Scientist: The target is chalcone-flavanone isomerase from Planctomycetota, possibly one domain of it: MLRRVLLCFFMFASIASTVHAEMGSQLKIGEQVLQLNGAGVRTKTFVQIYESGLYLQTPTQNAKAVLDGDELMAIRVRITSGFVNRASLVASLQEGLAQSTNGKPETLARETEQLQQALRDEVKKNDVFDFVYVPNKGLHVLKNGKVQGMIPGLAFKQALFGVWLSDSPVDKELRQAMLAGKHSSY

The starting nanobody, numbered sequentially, is: QVQLVESGGGPVEAGGSLRLSCAASGRIPSNFTLAWFRQAPGKEREFLSVLDWLYNATSIADSVKGRFTMSRDPAKITVYLQMNGLKPEDTAVYYCAALREDTSSSTVREEDFYDWGQGTQVTVSS

Predicted starting complex, target first:
């Protein structure tokens, strides 16, 4: 006598084997498409703070070429921790800018104030920030796809991207991951 | 240099509670990270908890998770270790330590802590 408790249900194949959302392999800016050069997790004090990825037209492992390049590129940051708010995000970027300017952040004080104004809104877990450098114009700050401000000049882009990619980065393991120079397929 | 002074240790009966304090003074670094460690007689120093001041984020070691919590008072530049459900095996000298900002890794290790308090004794009896 067969027991009628046996129910077959189909489980869809799940990519839930990944424990968190991953950076997309491409980032579209207008009609241009940027490729993911590499991504990693910012970890501080055993706490995962955010994910970040570098998006380029052409893959590279050369940090200097990225920092000095006057061409379309972006850094995406996705907040992964409920510990992050506006104040801590702004303070962490200001600390990083002090490092990337060799302890002379005042040389970019106006641009830093413009960055703070672009980051004026509340910050929550899963917010996505795009720092998009447009050649000959400057750095556009997007939050969840919406433009929040624009900060002119290559010098500020070099300083801000230097937070992640300079020789004194906020996180050496993250820097290495962002400069992997290949498309990530988690 | 950061100066650290622990307090709040002493004798306590098993099942009891204590709150340890670590008051910080001197030059407070921008990357201010504080941790609690303990060392029982004849044992290696054990990591208990860490607080990142910028994010007000904490992590607690699995061995004491659910019994110990870490918090701060920004006005007093002080961190606390709340210890509940104390057991005789919690008997140790408890240390507060501060991370110096010269690490280039996102991983925080015991050897990265340069400024240490003198410790406070906790003795749990049954």
């Amino acid at each position: 006598m067969l027991r009628r408790v046996l129910l077959c249900f189909f489980m869809f194949a799940s990519i839930a084997s990944t424990v968190h959302a991953e950076m997309g392999s491409q980032l579209k800016i207008g009609e241009q498409v940027l490729q993911l050069n590499g991504a990693g997790v910012r970890t501080k004090t055993f706490v995962q703070i955010y994910e970040s990825g570098l998006y380029l037209q052409t893959p590279t492992q050369n940090a200097k070429a990225v920092l000095d390049g006057d061409e379309l590129m972006a850094i995406r940051v996705r907040i992964t921790s409920g510990f992050v708010n506006r104040a801590s995000l702004v303070a962490s970027l200001q600390e990083g800018l002090a490092q990337s300017t060799n302890g002379k952040p005042e040389t970019l004080a106006r641009e830093t104030e413009q960055l703070q104004q672009a980051l004026r809104d509340e910050v929550k877990k899963n917010d996505v920030f795009d720092f998009v450098y447009v050649p000959n114009k400057g750095l556009h700050v997007l939050k969840n796809g919406k433009v929040q401000g624009m900060i002119p000049g290559l010098a500020f882009k070099q300083a801000l991207f230097g937070v992640w990619l300079s020789d004194s980065p906020v996180d050496k393991e993250l820097r290495q991951a962002m400069l992997a120079g290949k498309h990530s397929s988690y | 240099q950061v100066q650290l002074v622990e307090s709040g240790g002493g004798p306590v009966e098993a099942g009891g509670s204590l709150r340890l304090s670590c008051a910080a003074s001197g030059r407070i670094p921008s990357n201010f990270t504080l941790a609690w460690f303990r060392q029982a007689p004849g044992k290696e120093r054990e990591f208990l908890s860490v607080l990142d001041w910028l994010y007000n984020a904490t992590s607690i070691a699995d061995s004491v998770k659910g019994r110990f919590t870490m918090s701060r008072d920004p006005a007093k530049i002080t961190v606390y270790l709340q210890m509940n459900g104390l057991k005789p095996e919690d008997t140790a000298v408890y240390y507060c330590a501060a991370l110096r900002e010269d690490t280039s890794s996102s991983t925080v290790r015991e050897e990265d802590f340069y400024d240490w308090g003198q410790g406070t004794q906790v003795t749990v009896s049954s």

Colleague: Every structure and binding effect here is computed rather than measured.

Scientist: Assess whether N31K+S104G, in CDR1 and CDR3, damages predicted binding. The starting design, our parent, has no reliable pose to show what either residue touches.

Colleague: It does; predicted binding suffers. The mutant cannot be placed reliably either, so contacts offer no explanation.

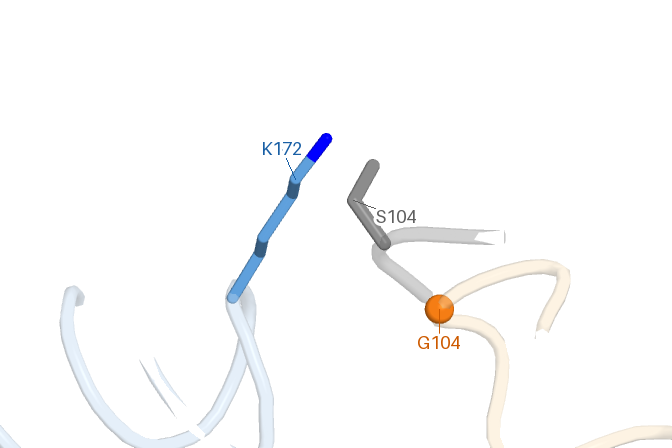
S104G near target K172, with the old side chain in gray, the new one in orange and target residues in blue. Dashes in these pictures mark polar contacts in a single prediction; some don't hold up in repeat predictions, and the text doesn't count them.

Scientist: Rate L51F+S105T, in CDR2 and CDR3, for predicted affinity. The parent's contacts are again unknown.

Colleague: Negative, by prediction. The pose stays uncertain, leaving the cause open.

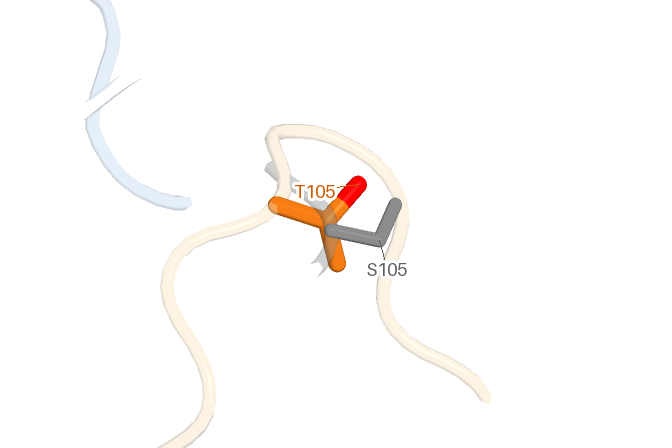
S105T, with the binders overlaid and no target residue close enough to draw.

Scientist: Is T33S+S105D, in CDR1 and CDR3 of that same unplaced parent, deleterious?

Colleague: No; it is predicted to be advantageous, and becomes the parent. A pose emerges in which S33 hydrogen-bonds and packs with target T45, while D105 forms a salt bridge with target R4. The smaller serine may fit more easily, but either mutation could be responsible.

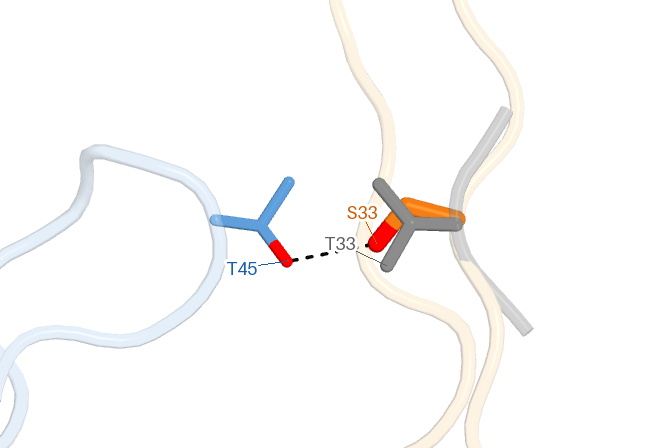
T33S beside target T45, with the binders overlaid.

Scientist: Is Y55I+L99I predicted to bind better or worse than the parent? Y55 in CDR2 lies against target K44, I49, V84, S88 and S92, hydrogen-bonding to S92. L99 in CDR3 grazes target T45.

Colleague: Far worse, in the prediction, with no dependable pose left. The pair may unsettle this arrangement, but neither mutation can be blamed individually.

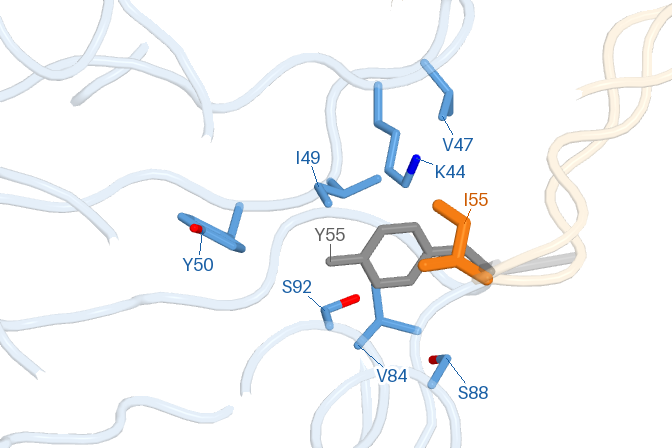
Y55I among target K44, V47, I49, Y50, V84, S88 and S92.

Scientist: Assess whether V108L+D112Y, both in CDR3, damages modelled binding. V108 rests on target F46, and D112 has no lasting contact.

Colleague: It doesn't; predicted binding is about stable, and the parent stays. The pose shifts, with L108 against target T45 and Y112 still unengaged. Binder D52 and S59 reach target F46, but other contacts go, including Y55's hydrogen bond. Gains and losses may cancel.

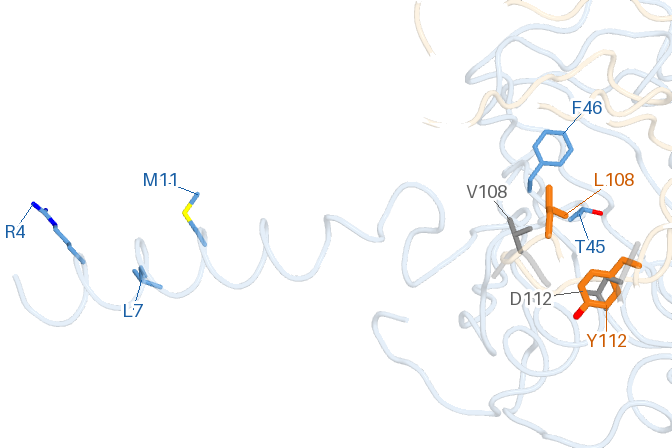
V108L+D112Y with target R4, L7, M11, T45 and F46.

Scientist: Rate Y55I+D112L. Y55 has its broad contact from target K44 to S92, and D112 has no steady partner.

Colleague: Strongly positive, by prediction, so this is the new parent. In a shifted pose, I55 keeps target K44, I49 and S88, and L112 meets target F46. Binder D102 gains a salt bridge to target K44, and L54 moves from target S92 to E95. Leucine plausibly suits the aromatic F46 better than a charged aspartate does. Y55I also appeared in a mutant predicted to be much weaker, so its context matters.

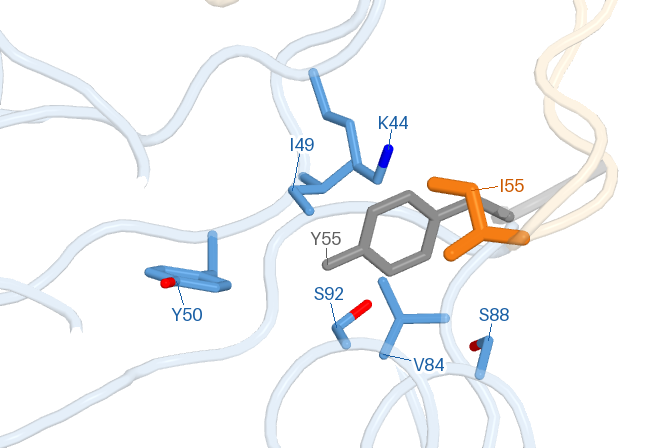
Y55I among target K44, I49, Y50, V84, S88 and S92.

Scientist: Is P29S+L99I deleterious? Neither P29 in CDR1 nor L99 steadily touches the target now.

Colleague: No; it is predicted to help, and is carried forward. S29 makes no lasting contact, while I99 settles against target F46 and binder T103 leaves it. That hydrophobic contact may help, as might a freer CDR1. Both mutations from the Y55I+L99I mutant are now in the parent.

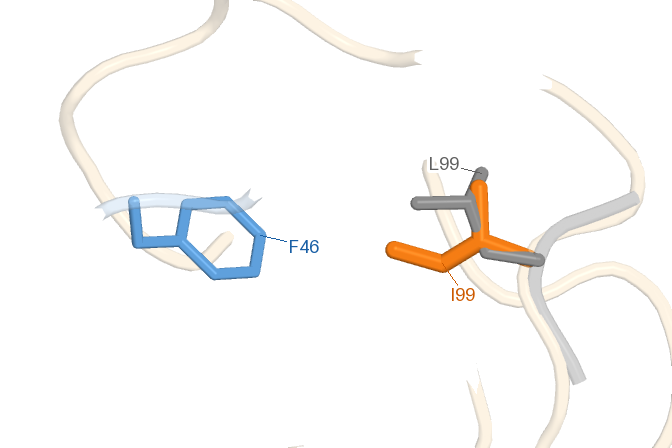
L99I beside target F46.

Scientist: Is A57P+T58P, in CDR2, expected to bind better or worse? A57 sits against target F83, and T58 brushes target V47 and F83.

Colleague: Much worse, as modelled. P57 keeps F83, but P58 has no steady contact, and target E95 exchanges binder L54 for N31. Consecutive prolines may constrain the backbone unfavorably.

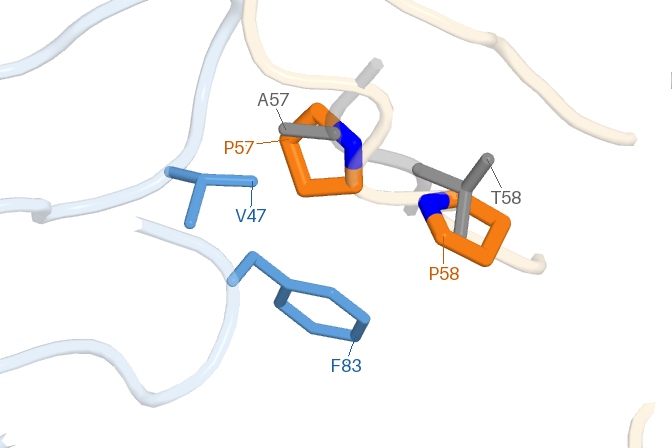
A57P+T58P near target V47 and F83.

Scientist: Assess whether A57L+S104R damages computed binding. A57 touches target F83, and S104 touches target D171.

Colleague: It does; predicted binding suffers badly. R104 forms a salt bridge with D171, and L57 reaches target V47 as well as F83. However, binder L54 loses target K44 and A91, and I55 loses target I49. The larger leucine may displace CDR2, outweighing the new contacts.

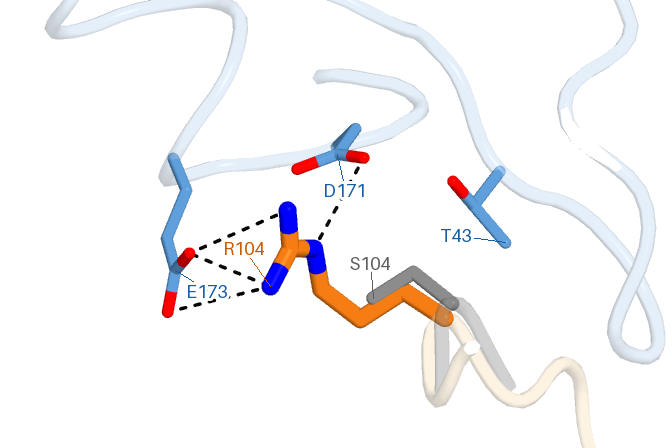
S104R with target T43, D171 and E173, with the binders overlaid.

Scientist: Rate N31D+I99L. N31 hydrogen-bonds to target K44, and I99 lies on target F46.

Colleague: Negative, by prediction. L99 still touches F46. D31 makes a salt bridge with K44 but also presses against target E95, another negative charge. That repulsion may be the cost, though the reversal at 99 could contribute.

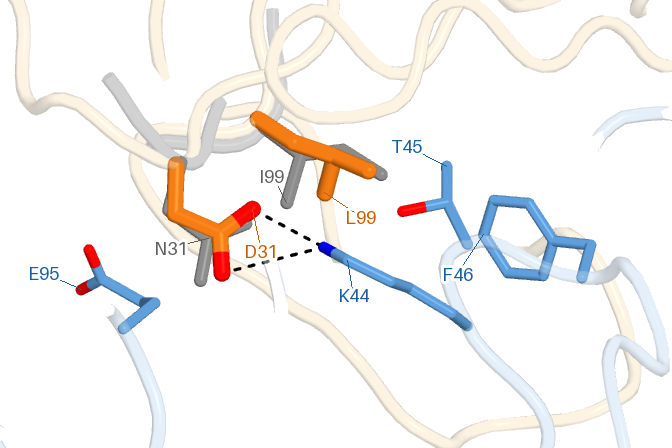
N31D+I99L with target K44, T45, F46 and E95.

Scientist: Is S30N+D105T deleterious? S30 hydrogen-bonds to target E95, and D105 now has a backbone-to-backbone hydrogen bond with target F46.

Colleague: Yes, it is predicted to be. Both bonds disappear: N30 only skims E95, and T105 skims target T43 and F46. A backbone bond needs no particular side chain, so threonine may act by changing the loop's shape.

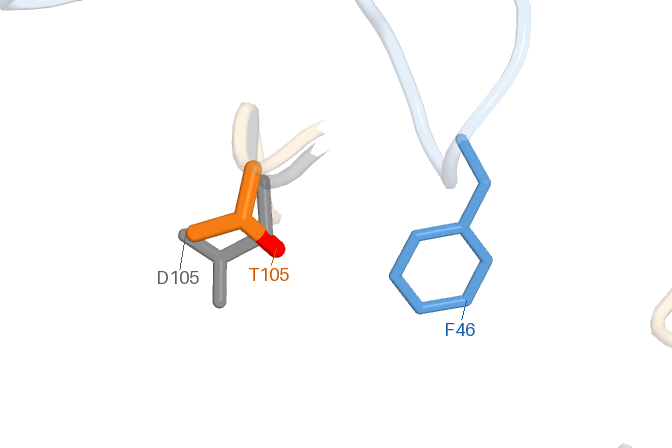
D105T beside target F46.

Scientist: Is D52T+F113M predicted to bind better or worse? D52 in CDR2 forms a salt bridge with target K44 and a hydrogen bond with T45. F113 in CDR3 rests on target F46.

Colleague: Far worse, in the prediction. The nanobody takes a different pose, with T52 against target V134 and hydrogen-bonded to H140, and M113 unengaged. Removing both a charge pair and an aromatic contact probably undermines the original site.

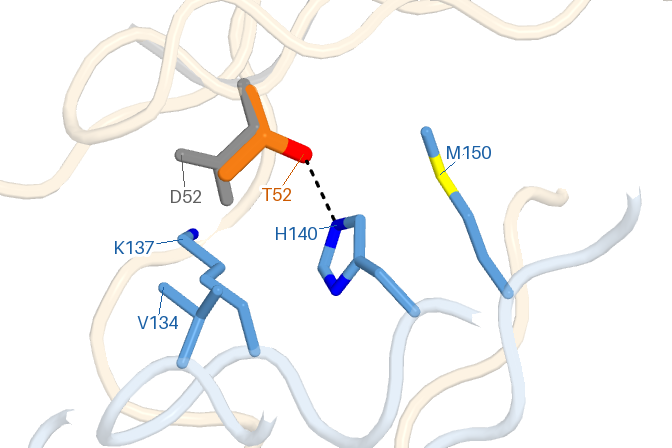
D52T with target V134, K137, H140 and M150, with the binders overlaid.

Scientist: Assess whether A57Y+D102I damages modelled binding. A57 touches target F83, and D102 in CDR3 makes salt bridges with target R42 and K44.

Colleague: It does; predicted binding drops sharply, and no reliable pose remains. Isoleucine cannot pair with those positive charges, and tyrosine may be too large at 57. Either could account for it.

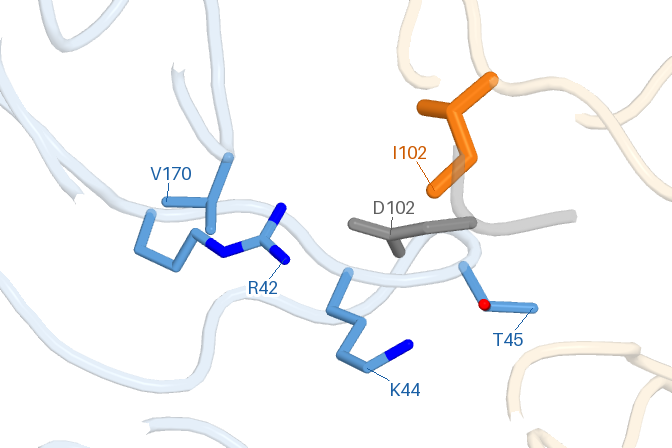
D102I overlaid on the parent's pose, with target R42, K44, T45 and V170.

Scientist: Rate L54W+S59F, both in CDR2. L54 contacts target K44, A91 and E95, while S59 grazes target V47.

Colleague: Strongly negative, by prediction. F59 reaches target F46, but W54 keeps only A91, and the hydrogen bond to E95 passes from binder S30 to N31. Tryptophan may fit poorly where leucine spans the target's strand and helix.

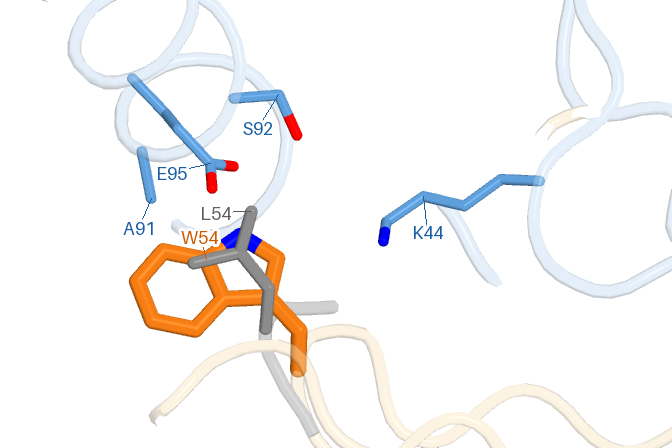
L54W among target K44, A91, S92 and E95.

Scientist: Is T58I+F113L deleterious? T58 lightly touches target V47 and F83, and F113 lies against target F46.

Colleague: Yes, severely so in the prediction, and the pose becomes uncertain. This echoes F113M, suggesting that the aromatic ring matters, although the other mutant altering T58 also fares badly.

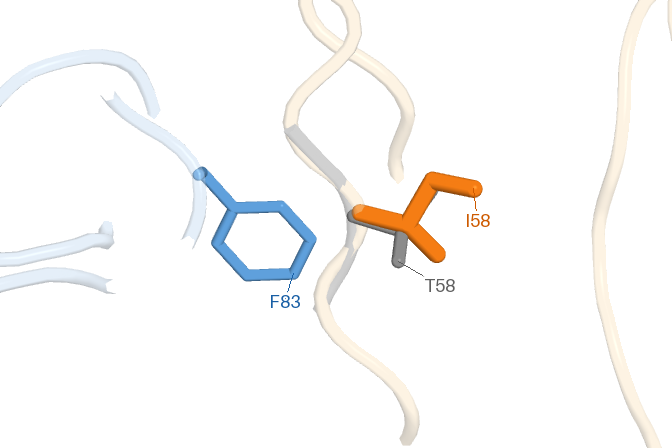
T58I overlaid on the parent's pose, near target F83.

Scientist: Is D52N+A57L expected to bind better or worse? D52 bonds to target K44 and T45, and A57 touches target F83.

Colleague: Much worse, as modelled. N52 stays against K44 and T45 but loses both the salt bridge and the hydrogen bond. L57 touches K44, T45 and F83, while binder S33 loses its bond to T45. As in the earlier A57L mutant, L54 loses target K44 and I55 loses target I49. Missing charge and crowding may both contribute.

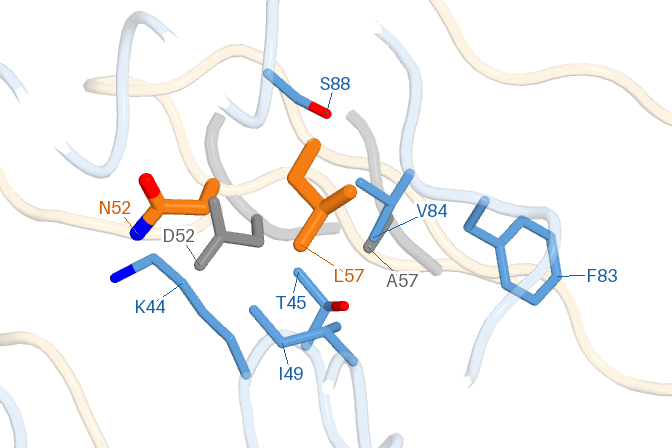
D52N+A57L with target K44, T45, I49, F83, V84 and S88.

Scientist: Which design is best overall?

Colleague: The parent carrying P29S+T33S+Y55I+L99I+S105D+D112L. It has a confidently modelled interface and is predicted to bind far better than the start: QVQLVESGGGPVEAGGSLRLSCAASGRISSNFSLAWFRQAPGKEREFLSVLDWLINATSIADSVKGRFTMSRDPAKITVYLQMNGLKPEDTAVYYCAAIREDTSDSTVREELFYDWGQGTQVTVSS

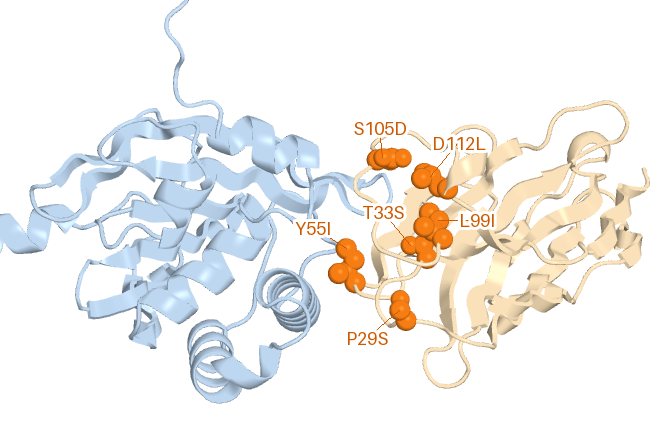
The final complex, with the target in pale blue, the binder in pale orange and side chains that differ from the start as orange spheres.

Scientist: What does this target want from a binder?

Colleague: The predictions favor a grip centered on target R42 to F46. Binder D52 and D102 supply negative charge to K44, with D102 also reaching R42. Hydrophobic V50, I99, V108, L112 and F113 gather around target F46. S33 and D52 hydrogen-bond to target T45, and the backbones of T103 and D105 bond to those of T45 and F46.

Toward the target's helix, the predictions favor medium aliphatic side chains at binder 54 and 55, and neutral polar ones at 30 and 31, bonding to target E95 and K44. Alanine at 57 suits the space beside target F83.

They disfavor bulk at 54 or 57, prolines at 57 and 58, an acid near target E95, and losing the charges at 52 and 102 or the ring at 113. Every mutation comes paired with another, so these single-position preferences remain inferences.